# Mutating a minibinder against a PIN family toxin

The target was a putative PIN family toxin from a toxin-antitoxin system of a Candidatus Methanomethylophilaceae archaeon, and the binder was a 94-residue miniprotein.

Target sequence: MTDIIYAVIDTNVLVSSVLSDKDSPSMTVVRAIRDGEIRPVFSSHLLREYRRVLTRKELGINNRTVYELLNLFDTSAPFGVESIDQGSSSPDMKSNPIFDMVEATRDRGTYLVTGNTERFPSESYVLTPGQMVDKLDSAYVRHACAH

Starting design: QEEFEGLSKEQLREVRDDAADFMWLNFKEFQRKYGKDVAIRIFDASVNFLRALAGEEAEDEDEDEDLSPEIQRLMAEVQREGREFFEERARELQ

Structure prediction before any mutation:
């Protein structure tokens, strides 16, 4: 079985997954989360941001779709790393950015998946959705040889 | 009824978002207790309800489905609590 990949998902990837074609790299990342190949790292603050952005009226996203996306982030799962700032001592997201969550969880090799890597330090673990898909495909090929 | 006219659109959006955060705590419990389809319907209704409170044009879709009387009462209670939260938060900003 492939190793589980941990990743913090930038909000723009979730938005892109809904607004792009079903074959987009962003949607492929979302499917990998649903299938258990990616375990998302998140906080209560990040989940609030996801909900607030995805329900913006101007995006026109169906509320069932929003709920189903949010439901992928199940805090009852063993990897629900909401503990990064459970009960949050920071008032909002701008004083506790998603990059800090990635750095705090580097011990499990956590990636950041974002549509805009230029807004973050140039690190090998900051990936576009397409780069994350390439990583998933490489892991899958190694295991698919045994079928 | 609600006169929040002293608030800007940005302030009303902030109050809506705060109320949505308050109401979100209920949906995982609804999903566990009544199933995902019920939770989604209550979520959808809540999003539209909060948009209306904030003066935004509501989506007209909807599906007022055939929810049991018990679920209808629970939805009404959640919305009442959400309205109370919204109104108190809006007053704090005025």
């Amino acid at each position: 079985m492939t190793d589980i990949i941990y990743a913090v998902i930038d909000t723009n990837v979730l938005v892109s997954s809904v607004l792009s074609d079903k074959d987009s790299p962003s949607m492929t990342v979302v499917r990998a989360i649903r299938d258990g190949e990616i375990r998302p790292v998140f906080s209560s603050h990040l989940l609030r941001e996801y909900r607030r952005v995805l329900t913006r009226k101007e995006l026109g996203i169906n509320n069932r779709t929003v709920y189903e996306l949010l439901n992928l982030f199940d805090t009852s799962a063993p990897f629900g790393v909401e503990s990064i700032d459970q009960g949050s001592s920071s008032p909002d997201m701008k004083s506790n950015p998603i990059f800090d969550m990635v750095e705090a969880t580097r011990d499990r090799g956590t990636y950041l998946v974002t549509g805009n890597t230029e807004r973050f330090p140039s690190e090998s673990y900051v990936l576009t959705p397409g780069q994350m898909v390439d990583k998933l495909d490489s892991a899958y090929v190694r295991h698919a040889c045994a079928h | 009824q609600e006169e929040f006219e002293g608030l800007s659109k940005e302030q009303l959006r902030e109050v809506r978002d705060d109320a949505a955060d308050f109401m979100w705590l209920n949906f995982k419990e609804f999903q566990r207790k009544y199933g995902k389809d019920v939770a989604i319907r209550i979520f959808d209704a809540s999003v539209n309800f909060l948009r209306a409170l904030a003066g935004e044009e509501a989506e007209d879709e909807d599906e007022d489905e055939d929810l049991s009387p018990e679920i209808q009462r629970l939805m009404a209670e959640v919305q009442r609590e959400g309205r109370e939260f919204f109104e108190e938060r809006a007053r704090e900003l005025q």

The starting design laid two helices across a largely helical, arginine-rich site. On binder helix 1, Asp18 and Asp21 paired with target arginines, while Trp24 rested against target Arg51, Tyr67 and Leu70. From helix 2, Ala39, Ile40 and Phe43 gathered around target Tyr67.

All structures and effects described here were computed, with no confirmation by experiment. Each trial was compared with the template, the best design up to that point.

1. The binder bearing L25A+F27N was predicted to engage the target about as tightly as the template, which was retained. Binder position 25 had no stable contact before or after. Asn27 hydrogen-bonded to target Tyr67, which Phe27 had only grazed, but the new bond brought no evident net benefit.

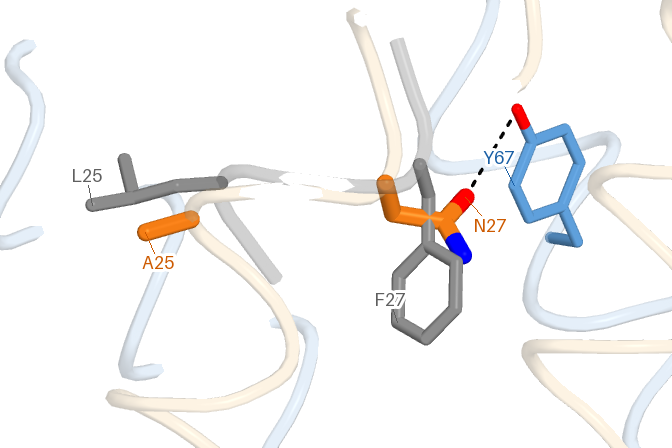
F27N and L25A with target Tyr67, showing old side chains in gray, new ones in orange and target residues in blue. Here and below, any dashes link polar atoms that lie close in one sampled model; the discussion ignores those that don't recur across predictions.

2. The A20D+D21Q form was predicted to grip the target far less tightly. Binder Asp20 lay against target Arg51, and Gln21 hydrogen-bonded to it, but Asp21's salt bridges to target Arg51 and Arg52 were gone. Moving the negative charge one position along apparently could not replace them.

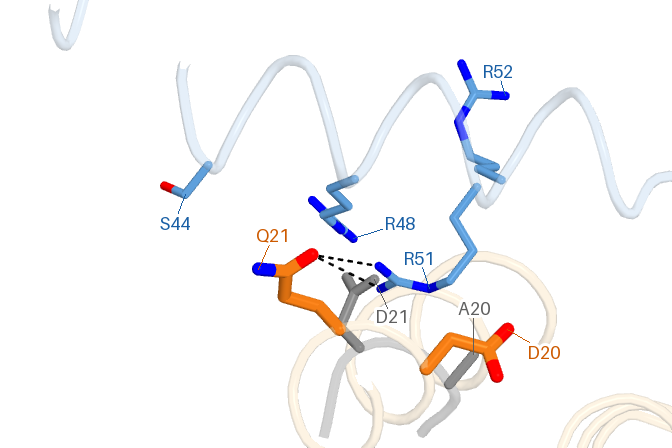
D21Q and A20D with target Ser44, Arg48, Arg51 and Arg52.

3. D18W+A39M was a large loss for predicted binding. No reliable bound arrangement emerged, so the cause remained uncertain. Tryptophan could not reproduce binder Asp18's salt bridge to target Arg52, and methionine may have been too long for Ala39's place against target Tyr67.

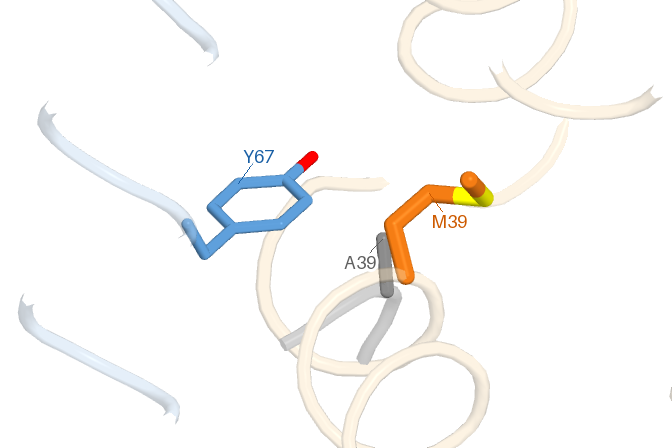
A39M with target Tyr67.

4. The binder bearing A20G+F43A was modelled as engaging the target far less tightly than the template. Binder Phe43 had touched target Asn63, Val66 and Tyr67; alanine reached only Tyr67, which also lost contact with binder Gln31 and Ala39. Removing the ring probably loosened this cluster, although Gly20 may also have destabilized helix 1.

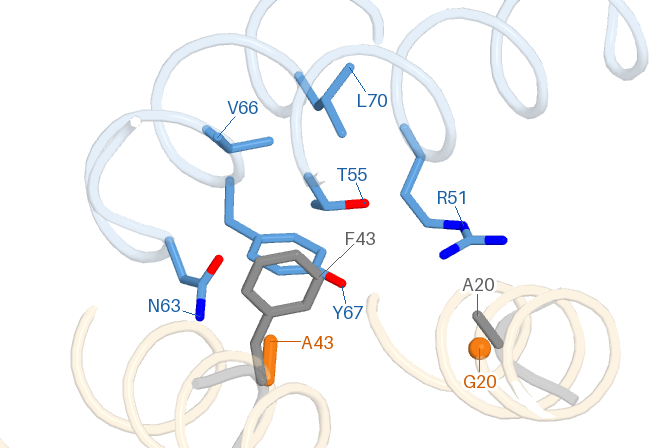
F43A and A20G with target Arg51, Thr55, Asn63, Val66, Tyr67 and Leu70.

5. The A39G+R51K form was expected to grip far less tightly. The complex could not be modelled with confidence. Glycine removed the methyl group that binder Ala39 had set against target Tyr67, and lysine may not have reproduced binder Arg51's hydrogen bond to the target Thr55 backbone.

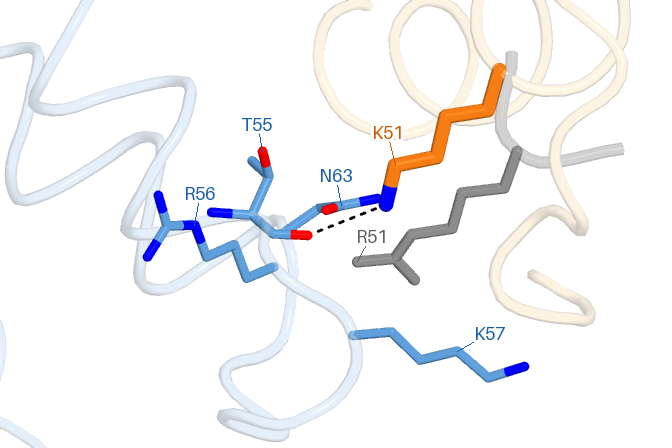
R51K with target Thr55, Arg56, Lys57 and Asn63.

6. Q31M+F43S was a heavy loss for computed binding. The binder's placement was again uncertain. Methionine lacked the amide with which binder Gln31 had bonded to target Tyr67, and a small, polar serine seemed a poor substitute for Phe43's broad nonpolar face.

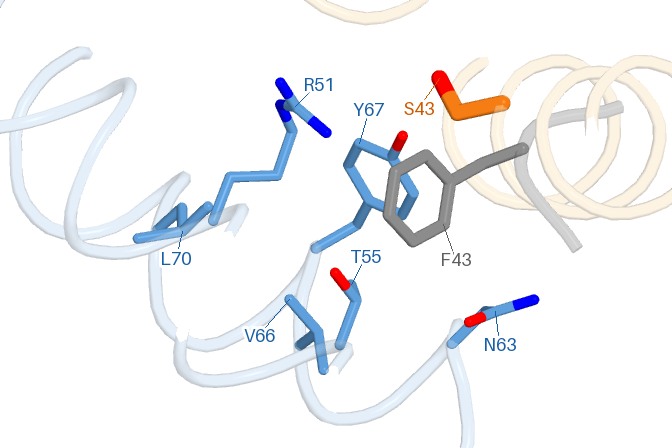
F43S with target Arg51, Thr55, Asn63, Val66, Tyr67 and Leu70.

7. With N48Q+E57Y, predicted engagement was far weaker than the template's. Binder position 48 still only brushed target Asn63, while Tyr57, in a loop, kept the backbone hydrogen bond to target Lys57 and added packing against it. These contacts did not explain the drop.

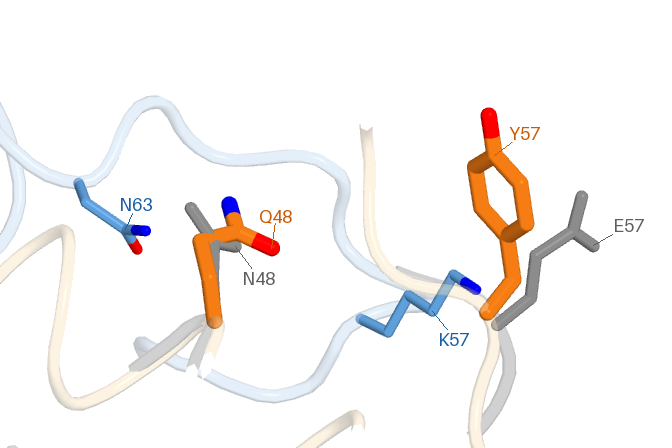
E57Y and N48Q with target Lys57 and Asn63.

8. The A20L+D37E form was predicted to grip more tightly and became the template. Binder Ala20 had scarcely reached target Arg51, whereas the larger leucine nestled against target Thr55. Glu37 preserved Asp37's salt bridge to target Arg64. The added nonpolar contact was a plausible cause, though neither mutation was tested alone.

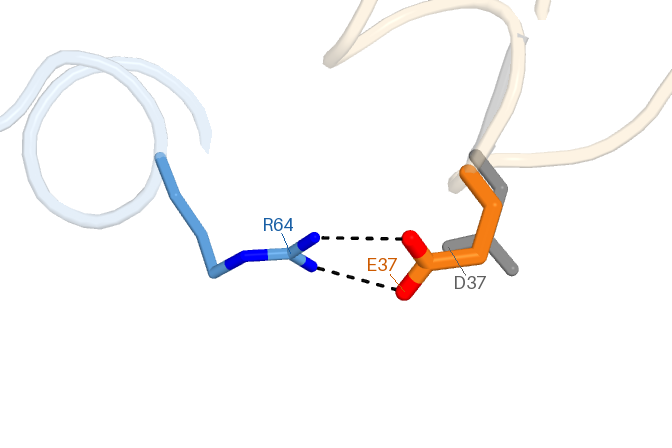
D37E with target Arg64.

9. D17Q+F43T was a large loss for predicted binding. No dependable complex was obtained. Binder Asp17 had lain against target Arg52, where a negative charge seemed well placed, and threonine was probably too small to fill Phe43's space.

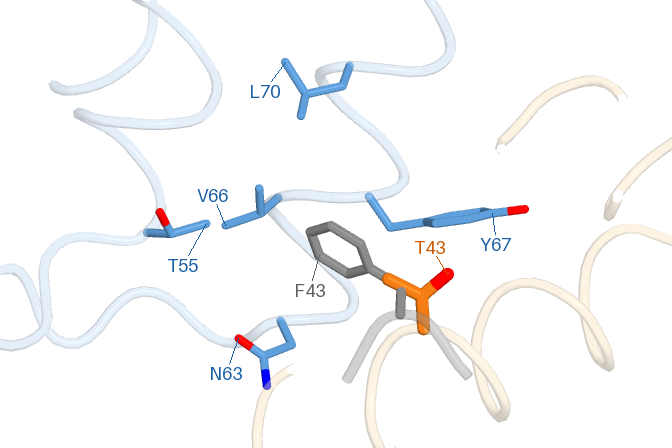
F43T with target Thr55, Asn63, Val66, Tyr67 and Leu70.

10. The binder bearing W24Q+R51D was modelled as engaging about as tightly as the template and was not kept. Binder Gln24 touched target Arg51 but gave up Tyr67 and Leu70, while Asp51 stayed against target Lys57 without the bond to Thr55. New contacts may have compensated, including binder Arg16's hydrogen bond to target Thr55 and Asp21's salt bridge to target Arg48.

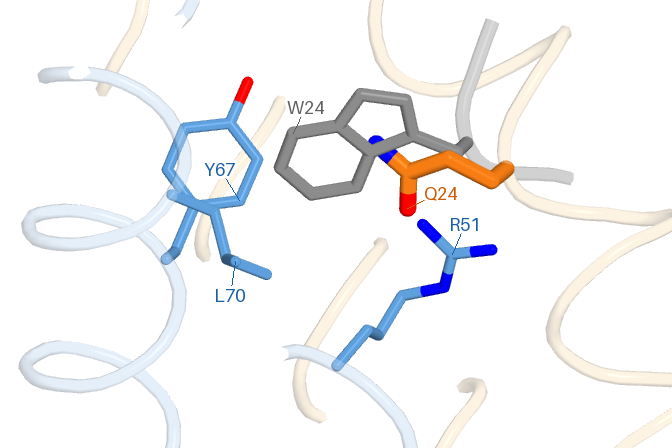
W24Q with target Arg51, Tyr67 and Leu70.

11. The Q31E+E57R form was expected to grip about as tightly, leaving the template unchanged. Binder Glu31 still contacted target Tyr67 and also hydrogen-bonded to Asn71. Arg57 kept its bond to target Lys57 despite the charge reversal, as suits a contact made through the backbone.

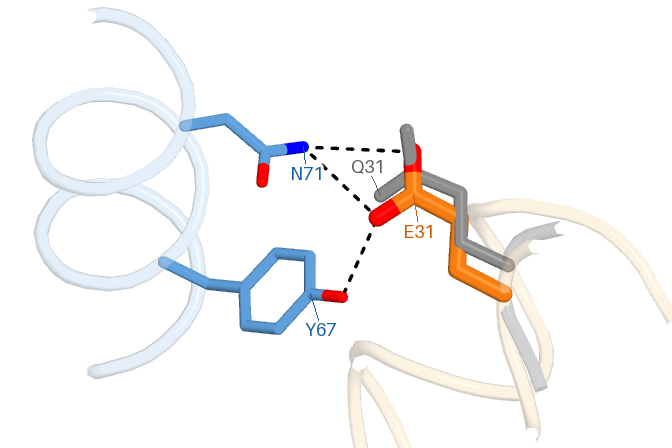
Q31E with target Tyr67 and Asn71.

12. Q31F+R51E was a loss for predicted binding. Binder Phe31 could not form Gln31's hydrogen bond and only skimmed target Tyr67 and Asn71, while Glu51 hardly met target Thr55 and Lys57. Since an acid at binder position 51 had been tolerated in trial 10, Phe31 was a reasonable but unproven suspect.

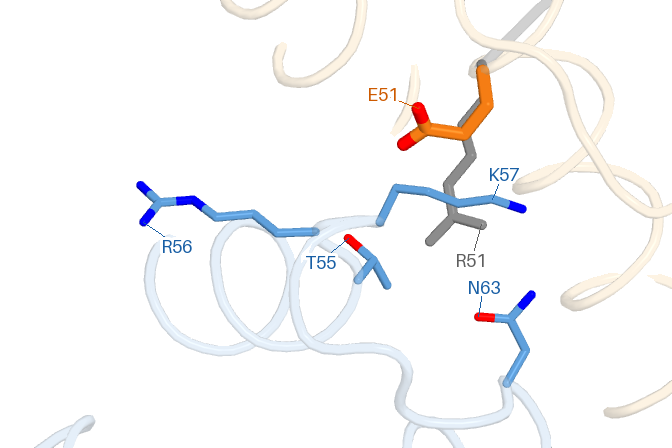
R51E with target Thr55, Arg56, Lys57 and Asn63.

13. The binder bearing R16M+K28R was predicted to engage more tightly than the template and replaced it. Binder position 16 had no lasting contact as either residue. Arg28 kept Lys28's hydrogen bond to target Asn71 and salt bridge to Asp74, and added packing against Asp74 and a hydrogen bond to Tyr67. Its broad guanidinium group likely helped by bridging these neighbors, though Met16 could have contributed indirectly.

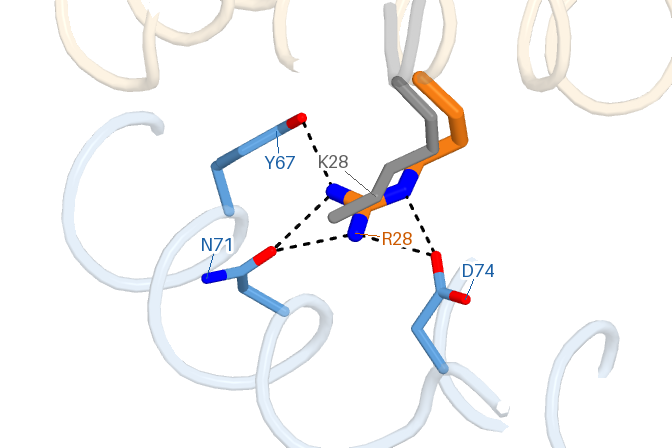
K28R with target Tyr67, Asn71 and Asp74.

14. The R13M+E57D form had about the same computed grip and was set aside. Binder Arg13 had paired with target Glu58 while lying near the like-charged Arg56. Methionine gave up both attraction and repulsion, which may have cancelled out. Binder Asp57 preserved the backbone bond to target Lys57.

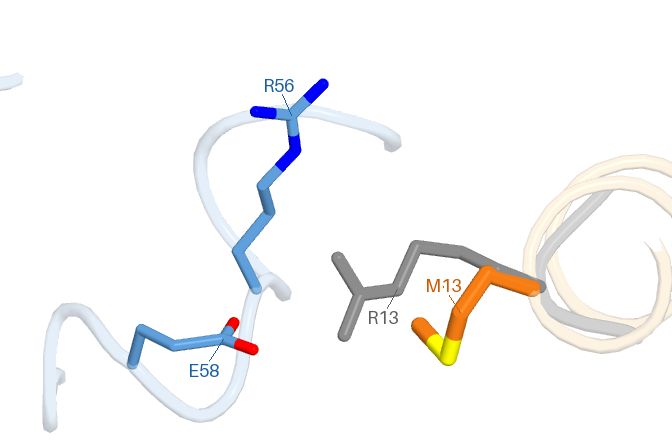
R13M with target Arg56 and Glu58.

15. E37A+D62E was roughly binding-neutral in the prediction, so the template stood. Binder Ala37 lost the salt bridge to target Arg64, and loop position 62 remained out of steady contact. That bridge appeared dispensable, although new ones from binder Asp18 and Asp21 to target Arg52 may have masked a cost.

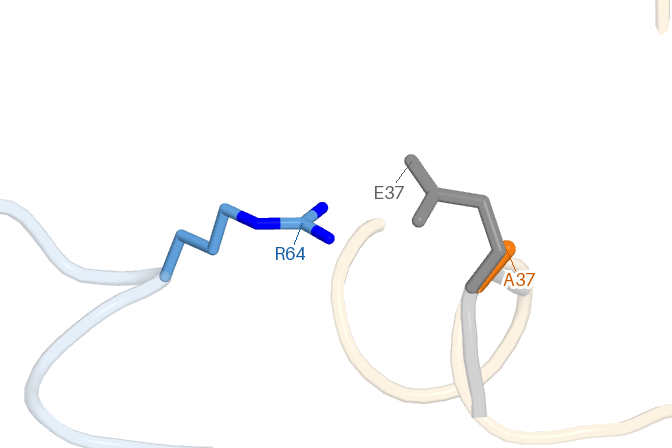
E37A with target Arg64.

16. The binder bearing D21W+F43Y was predicted to engage less tightly than the template. Binder Trp21 spread over target Ser44, Leu47, Arg48 and Arg51 but forfeited the salt bridges to those arginines. Tyr43 kept target Asn63 and Tyr67 but lost Val66. Either the missing charge or the added hydroxyl could have been responsible.

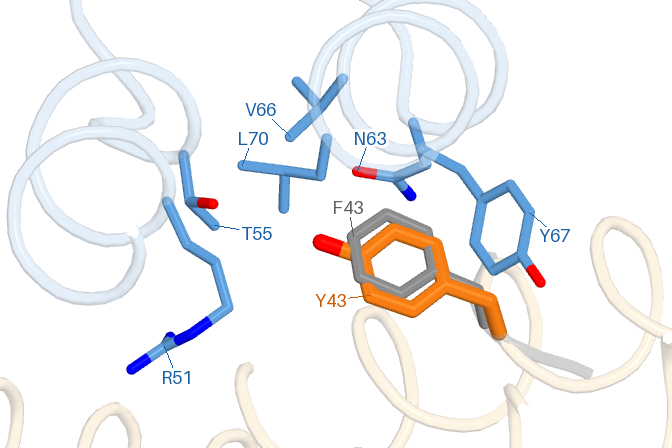
F43Y with target Arg51, Thr55, Asn63, Val66, Tyr67 and Leu70.

17. The D44N+E61N form was expected to grip about as tightly and was not carried forward. Binder Asn44 rested against and hydrogen-bonded to target Asn63 just as Asp44 had, suggesting that this contact needed no charge. Binder loop position 61 made no stable contact either way.

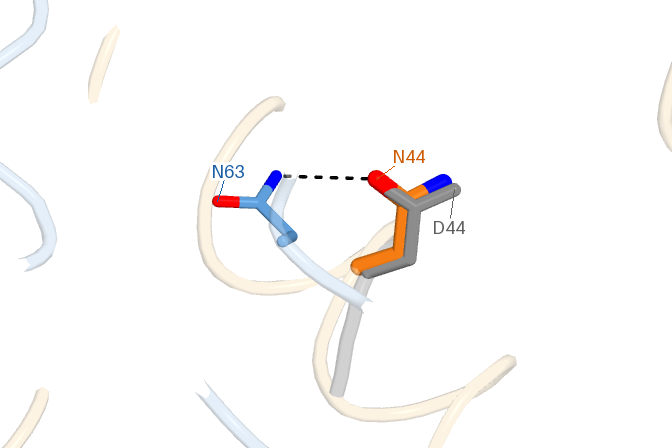
D44N with target Asn63.

18. W24L+E37W was a large loss for modelled binding. Binder Leu24 only grazed target Arg51 and missed Tyr67 and Leu70, and Arg28 lost its hydrogen bonds to target Tyr67 and Asn71. Trp37 found no steady partner. Because W24Q and E37A had each been tolerated in other pairs, the disturbance of Arg28 may have mattered more than either direct loss.

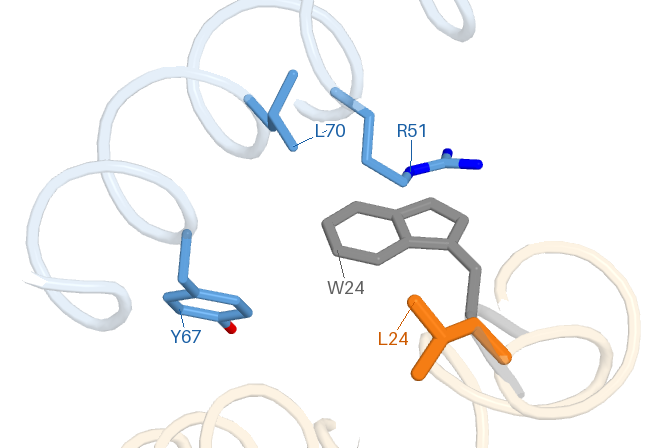
W24L with target Arg51, Tyr67 and Leu70.

The best design came from trial 13 and carried R16M+A20L+K28R+D37E. It was predicted to bind far better than the start, with a confidently modelled interface, although Leu20 was not among its steady contacts.

Final design: QEEFEGLSKEQLREVMDDALDFMWLNFREFQRKYGKEVAIRIFDASVNFLRALAGEEAEDEDEDEDLSPEIQRLMAEVQREGREFFEERARELQ

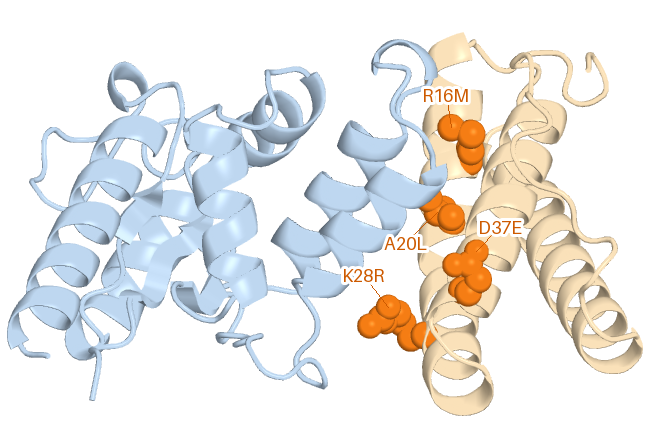
The final complex, with the target in pale blue, the binder in pale orange and side chains that differ from the start as orange spheres.

## What the target wants from a binder

Mutations always came in pairs, so individual preferences were inferences. The predictions favored a close fit around target Tyr67: binder Phe43 for nonpolar packing, a small alanine at 39, a hydrogen-bonding glutamine or glutamate at 31, and Arg28 linking target Tyr67, Asn71 and Asp74. Binder Trp24 and Ile40 completed this cluster, though the former was replaceable in one pairing and the latter was never varied.

Opposite target Arg48, Arg51, Arg52 and Arg56, the predictions favored keeping binder Asp17, Asp18 and especially Asp21. Leucine at binder position 20 accompanied a gain, and position 44 accepted aspartate or asparagine beside target Asn63. The salt bridges from binder positions 13 and 37 appeared optional.

The changes to avoid were replacing binder Phe43 or Ala39, removing the charge of those helix 1 aspartates, and putting a nonpolar residue at binder position 31. Every pair that included one of these was predicted to weaken binding.